Side-chain choices for a minibinder against a bacterial N-6 DNA methylase

This site on a bacterial N-6 DNA methylase poses a mixed chemical problem. Its helices expose aliphatic and aromatic side chains, with charged groups and polar loops close by, so a binder has to cover greasy surface while accommodating neighbors that prefer water.

The target sequence is: MEALNKFDSLTWRQYRIGDLFKKLDGKKATKKNVRKYRDQEFSTPVVYCKFGDNGIMYWGRKGEFATHENAISVIYNGAIAAGKVYAQKEPTGILAESYFIAPRSDNRDHDLNLFFSTAMEKVLYPKYSRDFLATWAGKVENDLIFLPTANNGGIDYEFIPPFISGLKKLAIKDVVDFADRRIAATEQVISS

The starting minibinder, 63 residues long, is: MLREKLNEVLKESPEEIVEKILKAKREEGEEAFPKALDWIGDEAIKRLISGAFDEMAILEFGN

The predicted pose of the binder on its target:
Amino acid sequence: MEALNKFDSLTWRQYRIGDLFKKLDGKKATKKNVRKYRDQEFSTPVVYCKFGDNGIMYWGRKGEFATHENAISVIYNGAIAAGKVYAQKEPTGILAESYFIAPRSDNRDHDLNLFFSTAMEKVLYPKYSRDFLATWAGKVENDLIFLPTANNGGIDYEFIPPFISGLKKLAIKDVVDFADRRIAATEQVISS
Amino acid sequence: MLREKLNEVLKESPEEIVEKILKAKREEGEEAFPKALDWIGDEAIKRLISGAFDEMAILEFGN
């Protein structure tokens, strides 16, 4: 809760995406070797130019293509998906129309990536389209995002994890309130 | 018991919370935690972050 309240009082600076992240390479999945539905054999997620579902459209076999975990996928093409940015926790591959980036610092944390991918999407999604692709070199790598800034001028890495933890607790508040109402109703019946 | 288990879970990281909720559902039944997984997901968290960024843009840049 305190981290959520601090958000409005933070110092913010712009950071160049290419200064914070590097583009990852690797063998892509092939269309004939992926499936639209997950099963035991085809269990590895594969991104494409899909709006929603964390960009995941297909499933492939482990070991047939490169995967990246705790990384960020950027969709560079698609009628409605160019500029969408998704944090990928699990090992995930690419069919086409997307690429992976990861922090240059090697601090591969999924919660940090949820924060960073949201910041990037705010800039990239309005800017890019099928007619102006969100490719990395000379384009997305030069785009600027606002991030919380610590006193030393760097990213405020001490703020972000507690902020995300607070949001997750807020997101499950319904479950806690439901359980509390059930316990209170039982106690009222007993005490008459 | 259920309330105490939920309170213990909420003190932990979100990943640990999800794992413990799934374990409790397997052992105690799905009715104990009927909507927990619907509230903990990357999409929901991104929406809350996005809302916070929208508020920041209004306050800092007059948008």

All structures and binding changes here are computed predictions, not laboratory measurements. Each variant is made from the current lead and compared with it.

With D42M, in the binder's second helix, predicted binding is reduced. Asp42 hydrogen bonds to target His110 and rests against target Leu114. The methionine variant cannot be placed reliably, so loss of that polar contact is only a plausible explanation.

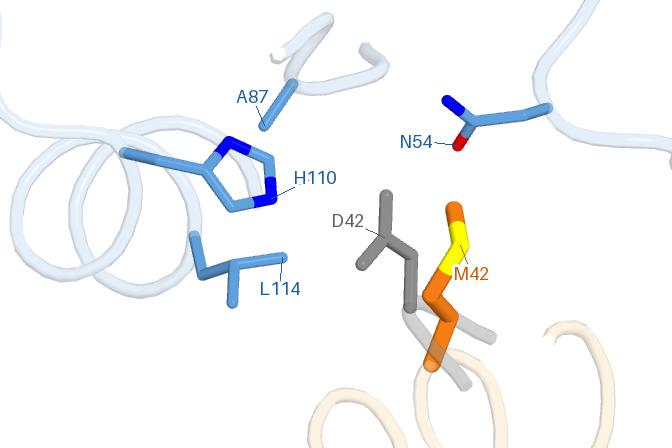
D42M is shown with the old side chain gray, the new one orange, and target Asn54, Ala87, His110 and Leu114 blue. Here and below, any dashes link polar atoms that lie close in one sampled model; the text counts only contacts that most of the models share.

P14R, in the first helix, greatly improves predicted binding. Pro14 has no consistent partner, whereas arginine forms a salt bridge with target Asp174 and lies against Phe178, despite the target's positive Arg181 nearby. Binder Leu2, Leu6 and Leu10 also gain contacts. The charge pair probably anchors this helix, and removing proline may steady its backbone. This variant becomes the current lead.

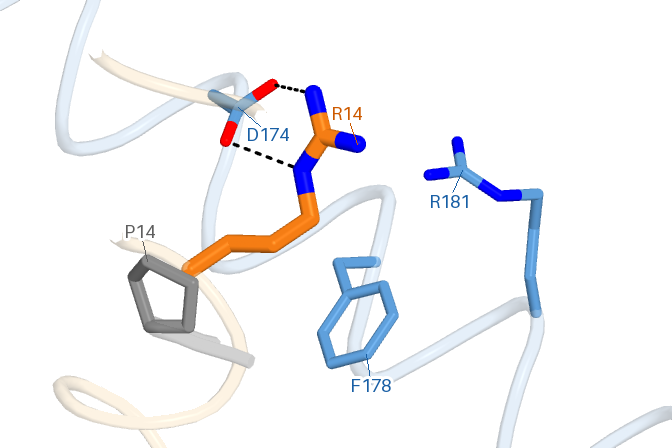
P14R is shown near target Asp174, Phe178 and Arg181, with the old binder overlaid on the new pose.

I17S is expected to hurt. Both side chains reach target Val175 from the first helix, but serine offers much less nonpolar surface. Poorer burial may be the cost, although contacts also shift elsewhere. Ile17 stays.

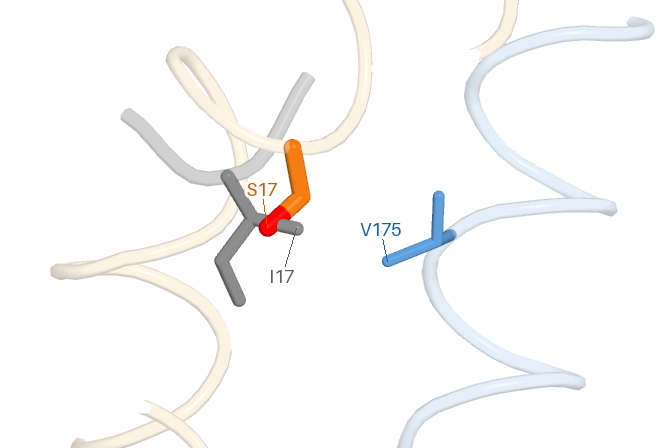
I17S is shown beside target Val175.

Predicted affinity is lower with W39K, in the second helix. Tryptophan covers target Pro45, Ile56 and Trp59, while lysine finds no lasting contact. Leaving that hydrophobic patch uncovered is the likely penalty.

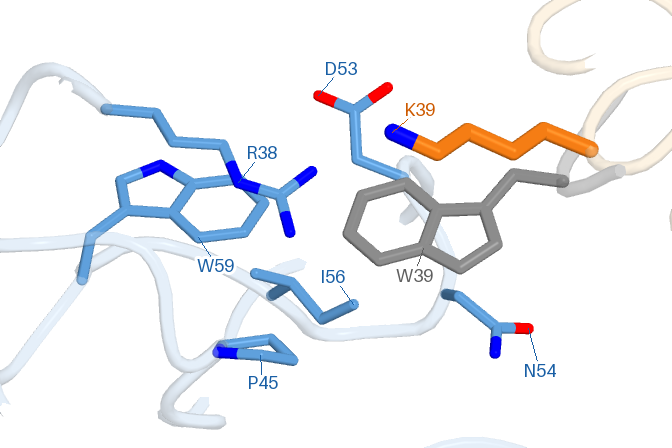
W39K is shown with target residues including Pro45, Asn54, Ile56 and Trp59.

I49F sharply reduces predicted binding. Ile49 sits on the second helix among target Leu114, Phe115, Thr118 and Ile164. Phenylalanine keeps Phe115 and Thr118 and reaches target Phe163, but gives up Leu114 and Ile164, and binder Ala52 and Phe53 lose contacts too. The ring seems to be the wrong shape for this pocket, however hydrophobic it is.

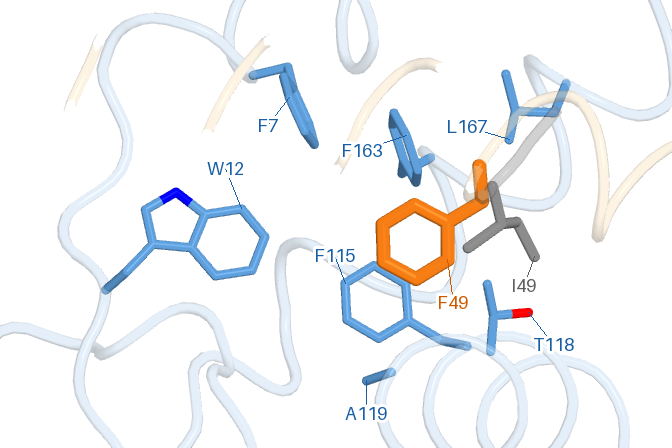
I49F is shown among target residues including Phe115, Thr118 and Phe163.

The first-helix pair L10Q/I21L is predicted to be harmful. Binder Leu10 lies against target Leu170, Ala171 and Asp174. Glutamine stays by Asp174 but trades the nonpolar contacts for a hydrogen bond to the Leu170 backbone. Binder position 21 only grazes target Val175 either way, which points toward position 10, though the edits are not separated.

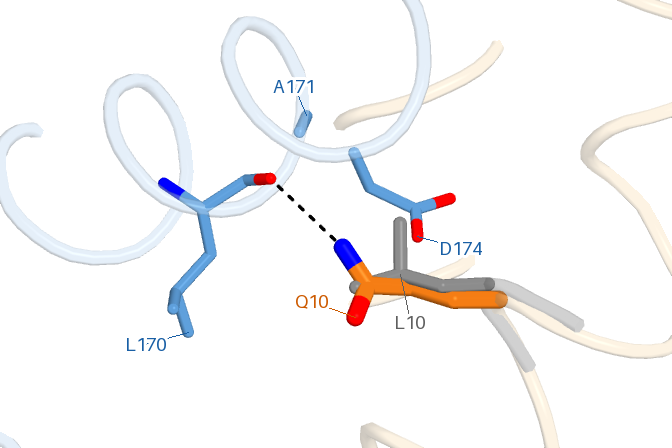
L10Q is shown with target Leu170, Ala171 and Asp174.

D42L lowers predicted affinity. Leucine keeps target Leu114 and reaches target Asn54, but the His110 hydrogen bond disappears, and binder Trp39 leaves target Ile56 and Trp59. Extra nonpolar surface apparently cannot replace the polar interaction.

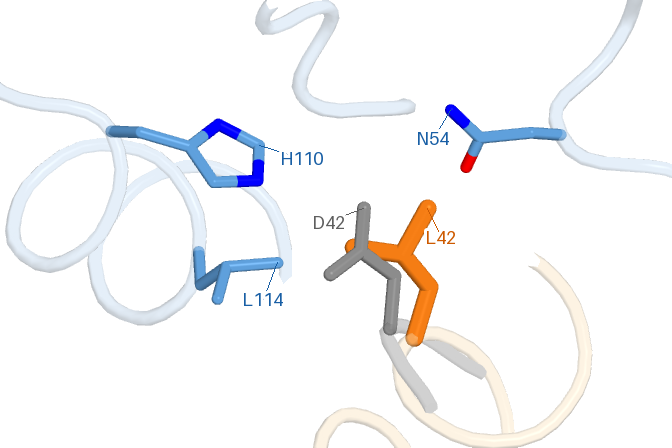
D42L is shown near target Asn54, His110 and Leu114.

For W39Y, predicted binding is reduced. Tyrosine is aromatic, yet it makes no stable contact with the target patch that tryptophan covers. Its smaller ring may lack the necessary reach, and the current lead still carries only P14R.

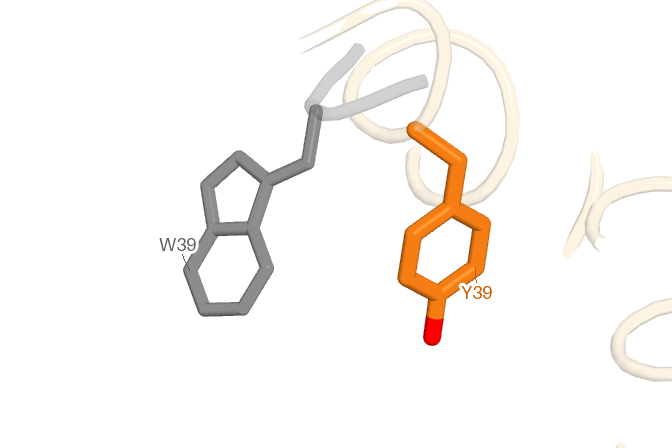
W39Y is shown with the old binder overlaid on the new pose and no target residue near enough to draw.

K35P/L59S is expected to hurt badly. Binder Lys35 lies against the like-charged target Arg38, and binder Leu59 touches target Phe7 and Asp8. The variant docks differently, with Pro35 beside Asp8 and Ser59 disengaged. Proline could distort the second helix and serine removes nonpolar surface, so either or both could be responsible.

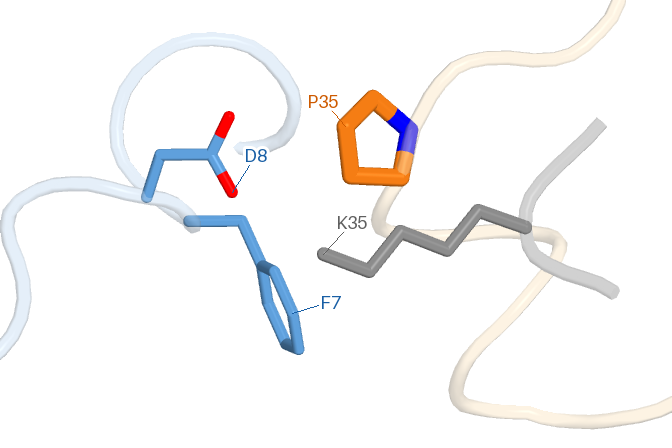
K35P is shown near target Phe7 and Asp8, with the old binder overlaid on the new pose.

Predicted affinity is much lower with R14E/I49H. Glutamate still touches target Phe178 but loses the salt bridge to Asp174. Histidine, like phenylalanine before it, exchanges target Leu114 and Ile164 for Phe163. The binder shifts, and its Leu2 and Leu6 lose contacts. Charge reversal and a polar ring in a greasy pocket are both plausible causes.

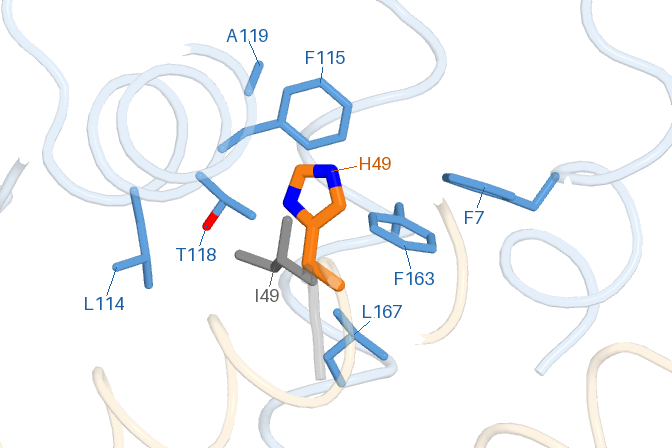
I49H is shown among target residues including Leu114, Phe115, Thr118 and Phe163.

D42Y is predicted to be harmful. Tyrosine touches target Asn54 in place of His110 and Leu114, and binder Trp39 again loses contacts. Taken with methionine and leucine, this suggests that the position suits a small polar group able to hydrogen bond to His110.

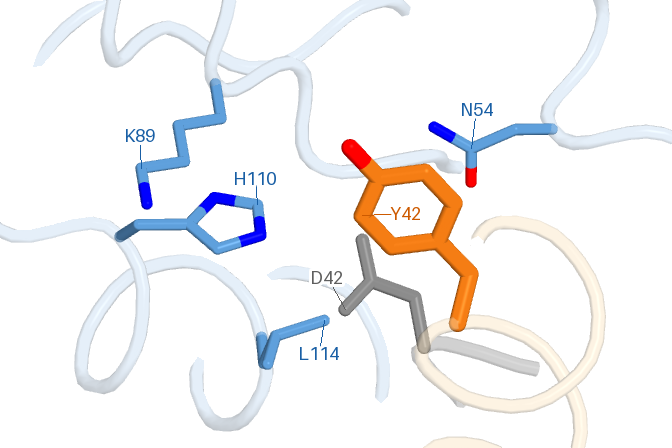
D42Y is shown with target Asn54, Lys89, His110 and Leu114.

A52F, in the second helix, reduces predicted binding. Alanine already meets target Phe7 and Phe163, and phenylalanine adds Leu167. However, binder Leu6 loses Leu167, and binder Leu2 moves from target Leu4 and Phe7 to Leu170. The larger ring may be competing with the binder's own first helix for space.

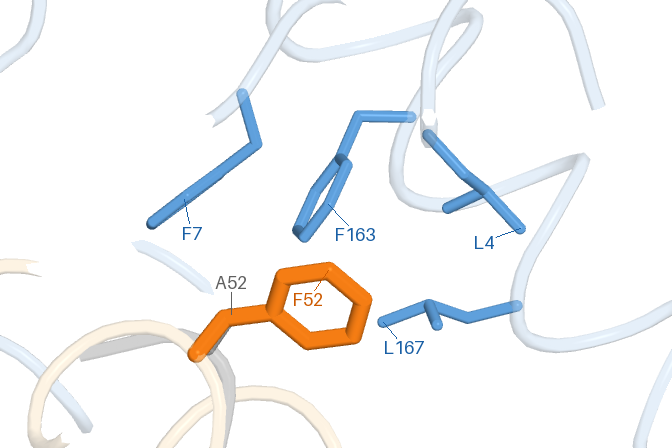
A52F is shown among target Leu4, Phe7, Phe163 and Leu167.

D38Q is expected to help. Binder Asp38, on the second helix, has no persistent partner, while glutamine lies against target Lys89. Binder Arg3 also picks up target Leu4. The longer, neutral side chain probably reaches the target loop more easily. D38Q joins P14R in the current lead.

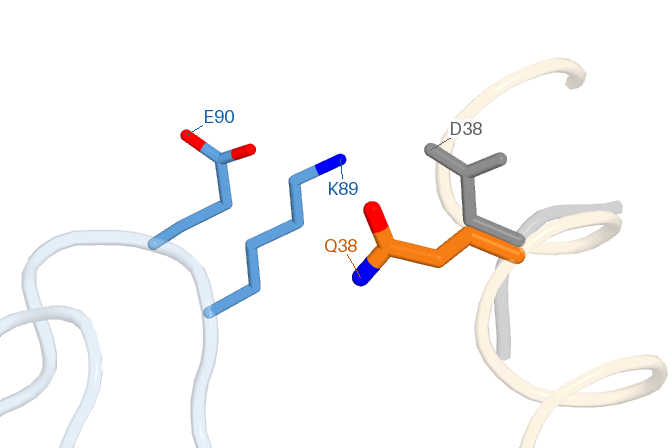
D38Q is shown beside target Lys89 and Glu90.

With K46M, predicted binding is essentially unchanged. From the second helix, Lys46 hydrogen bonds to the backbone of target Val85, pairs with Glu121 and touches Leu114. Methionine loses the polar interactions, keeps Leu114 and adds target Ser117. Perhaps those interactions only just repay the cost of stripping water from lysine. The current lead keeps Lys46.

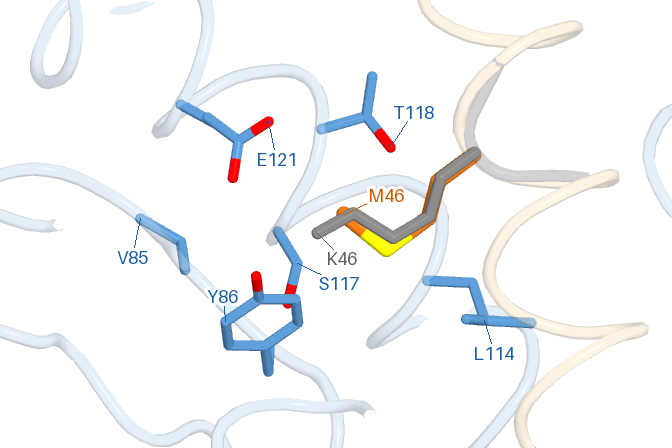
K46M is shown with target residues including Val85, Leu114, Ser117 and Glu121.

Predicted affinity is higher with W39R/E55V, both in the second helix. Arginine gives up target Pro45 and Trp59 but, unlike lysine or tyrosine, stays against target Asn54 and Ile56. Valine keeps the glutamate's contact with target Phe7 and may suit that ring better. Nearby, binder Gln38 gains a hydrogen bond to target His110, and binder Lys35 leaves the like charge of target Arg38 and meets Glu90. Neither edit is tested alone, so the credit belongs to the pair, and both enter the current lead.

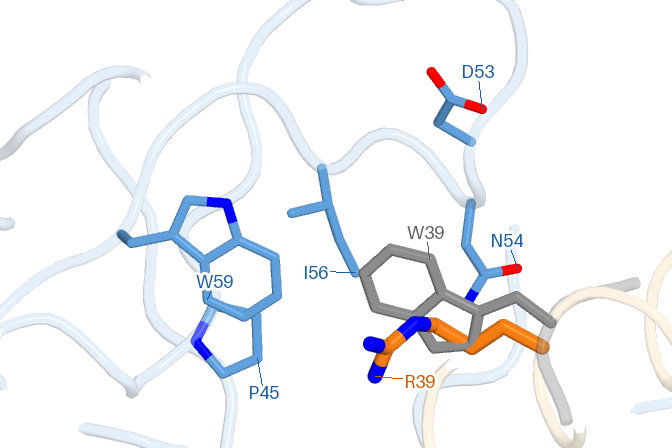
W39R is shown with target Pro45, Asp53, Asn54, Ile56 and Trp59.

R14E/L48R reduces predicted binding. Glu14 again keeps target Phe178 and loses the Asp174 salt bridge. On the second helix, Arg48 retains leucine's contact with target Leu167, adds Ala171 and forms its own bridge to Asp174. Yet binder Arg3, Leu6 and Leu10 lose contacts, suggesting that a bridge from the second helix does not hold the first in place. The edits' separate effects are unresolved, and neither is kept.

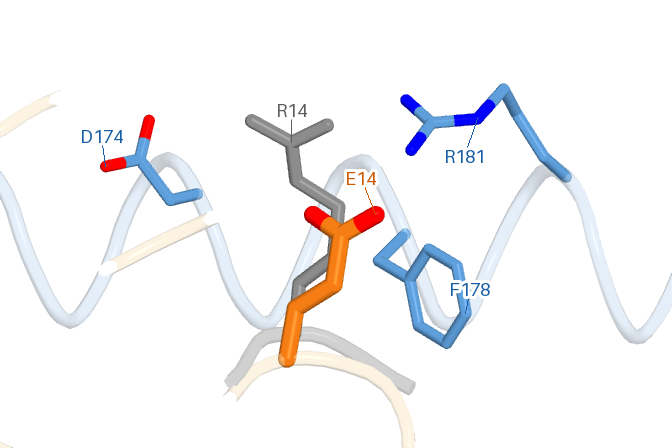
R14E is shown near target Asp174, Phe178 and Arg181.

The best design overall is P14R/D38Q/W39R/E55V, with a confidently modelled interface and much higher predicted affinity than the start. Its sequence is: MLREKLNEVLKESREEIVEKILKAKREEGEEAFPKALQRIGDEAIKRLISGAFDVMAILEFGN

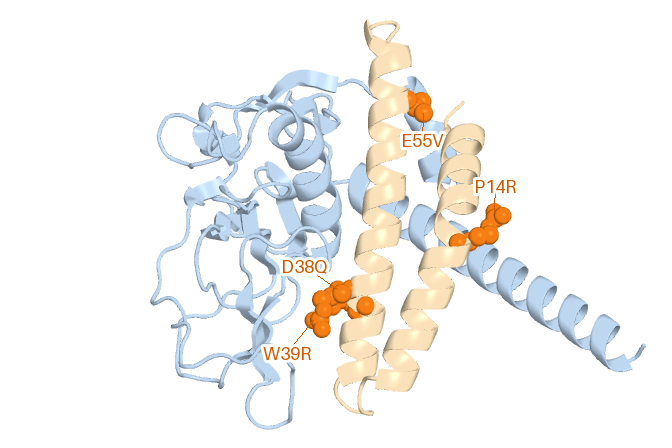
The whole complex is shown with the target pale blue, the binder pale orange and the side chains of P14R/D38Q/W39R/E55V as orange spheres.

The predictions favor a closely fitted hydrophobic core with both binder helices engaged. On the second helix, that means branched, aliphatic Ile49 against target Leu114, Phe115 and Ile164, and a small Ala52 beside target Phe7 and Phe163. Binder Phe53 and Met56 cover the area around target Trp12, though neither is varied here. On the first helix, they favor nonpolar Ile17, probably Leu10 as well, and arginine at position 14 facing target Asp174 and Phe178.

Around that core, the predictions favor binder Asp42 and Gln38 as hydrogen-bonding partners for target His110, and a side chain at binder position 39 that stays against target Ile56, with Arg39 and Val55 together doing best. Binder position 46 accepts lysine or methionine. The things to avoid are rings at binder positions 49 and 52, larger hydrophobic residues at 42, serine at 17, and lysine or tyrosine at 39. Glutamate at 14, proline at 35 and serine at 59 also look unfavorable, although they appear only in combined edits.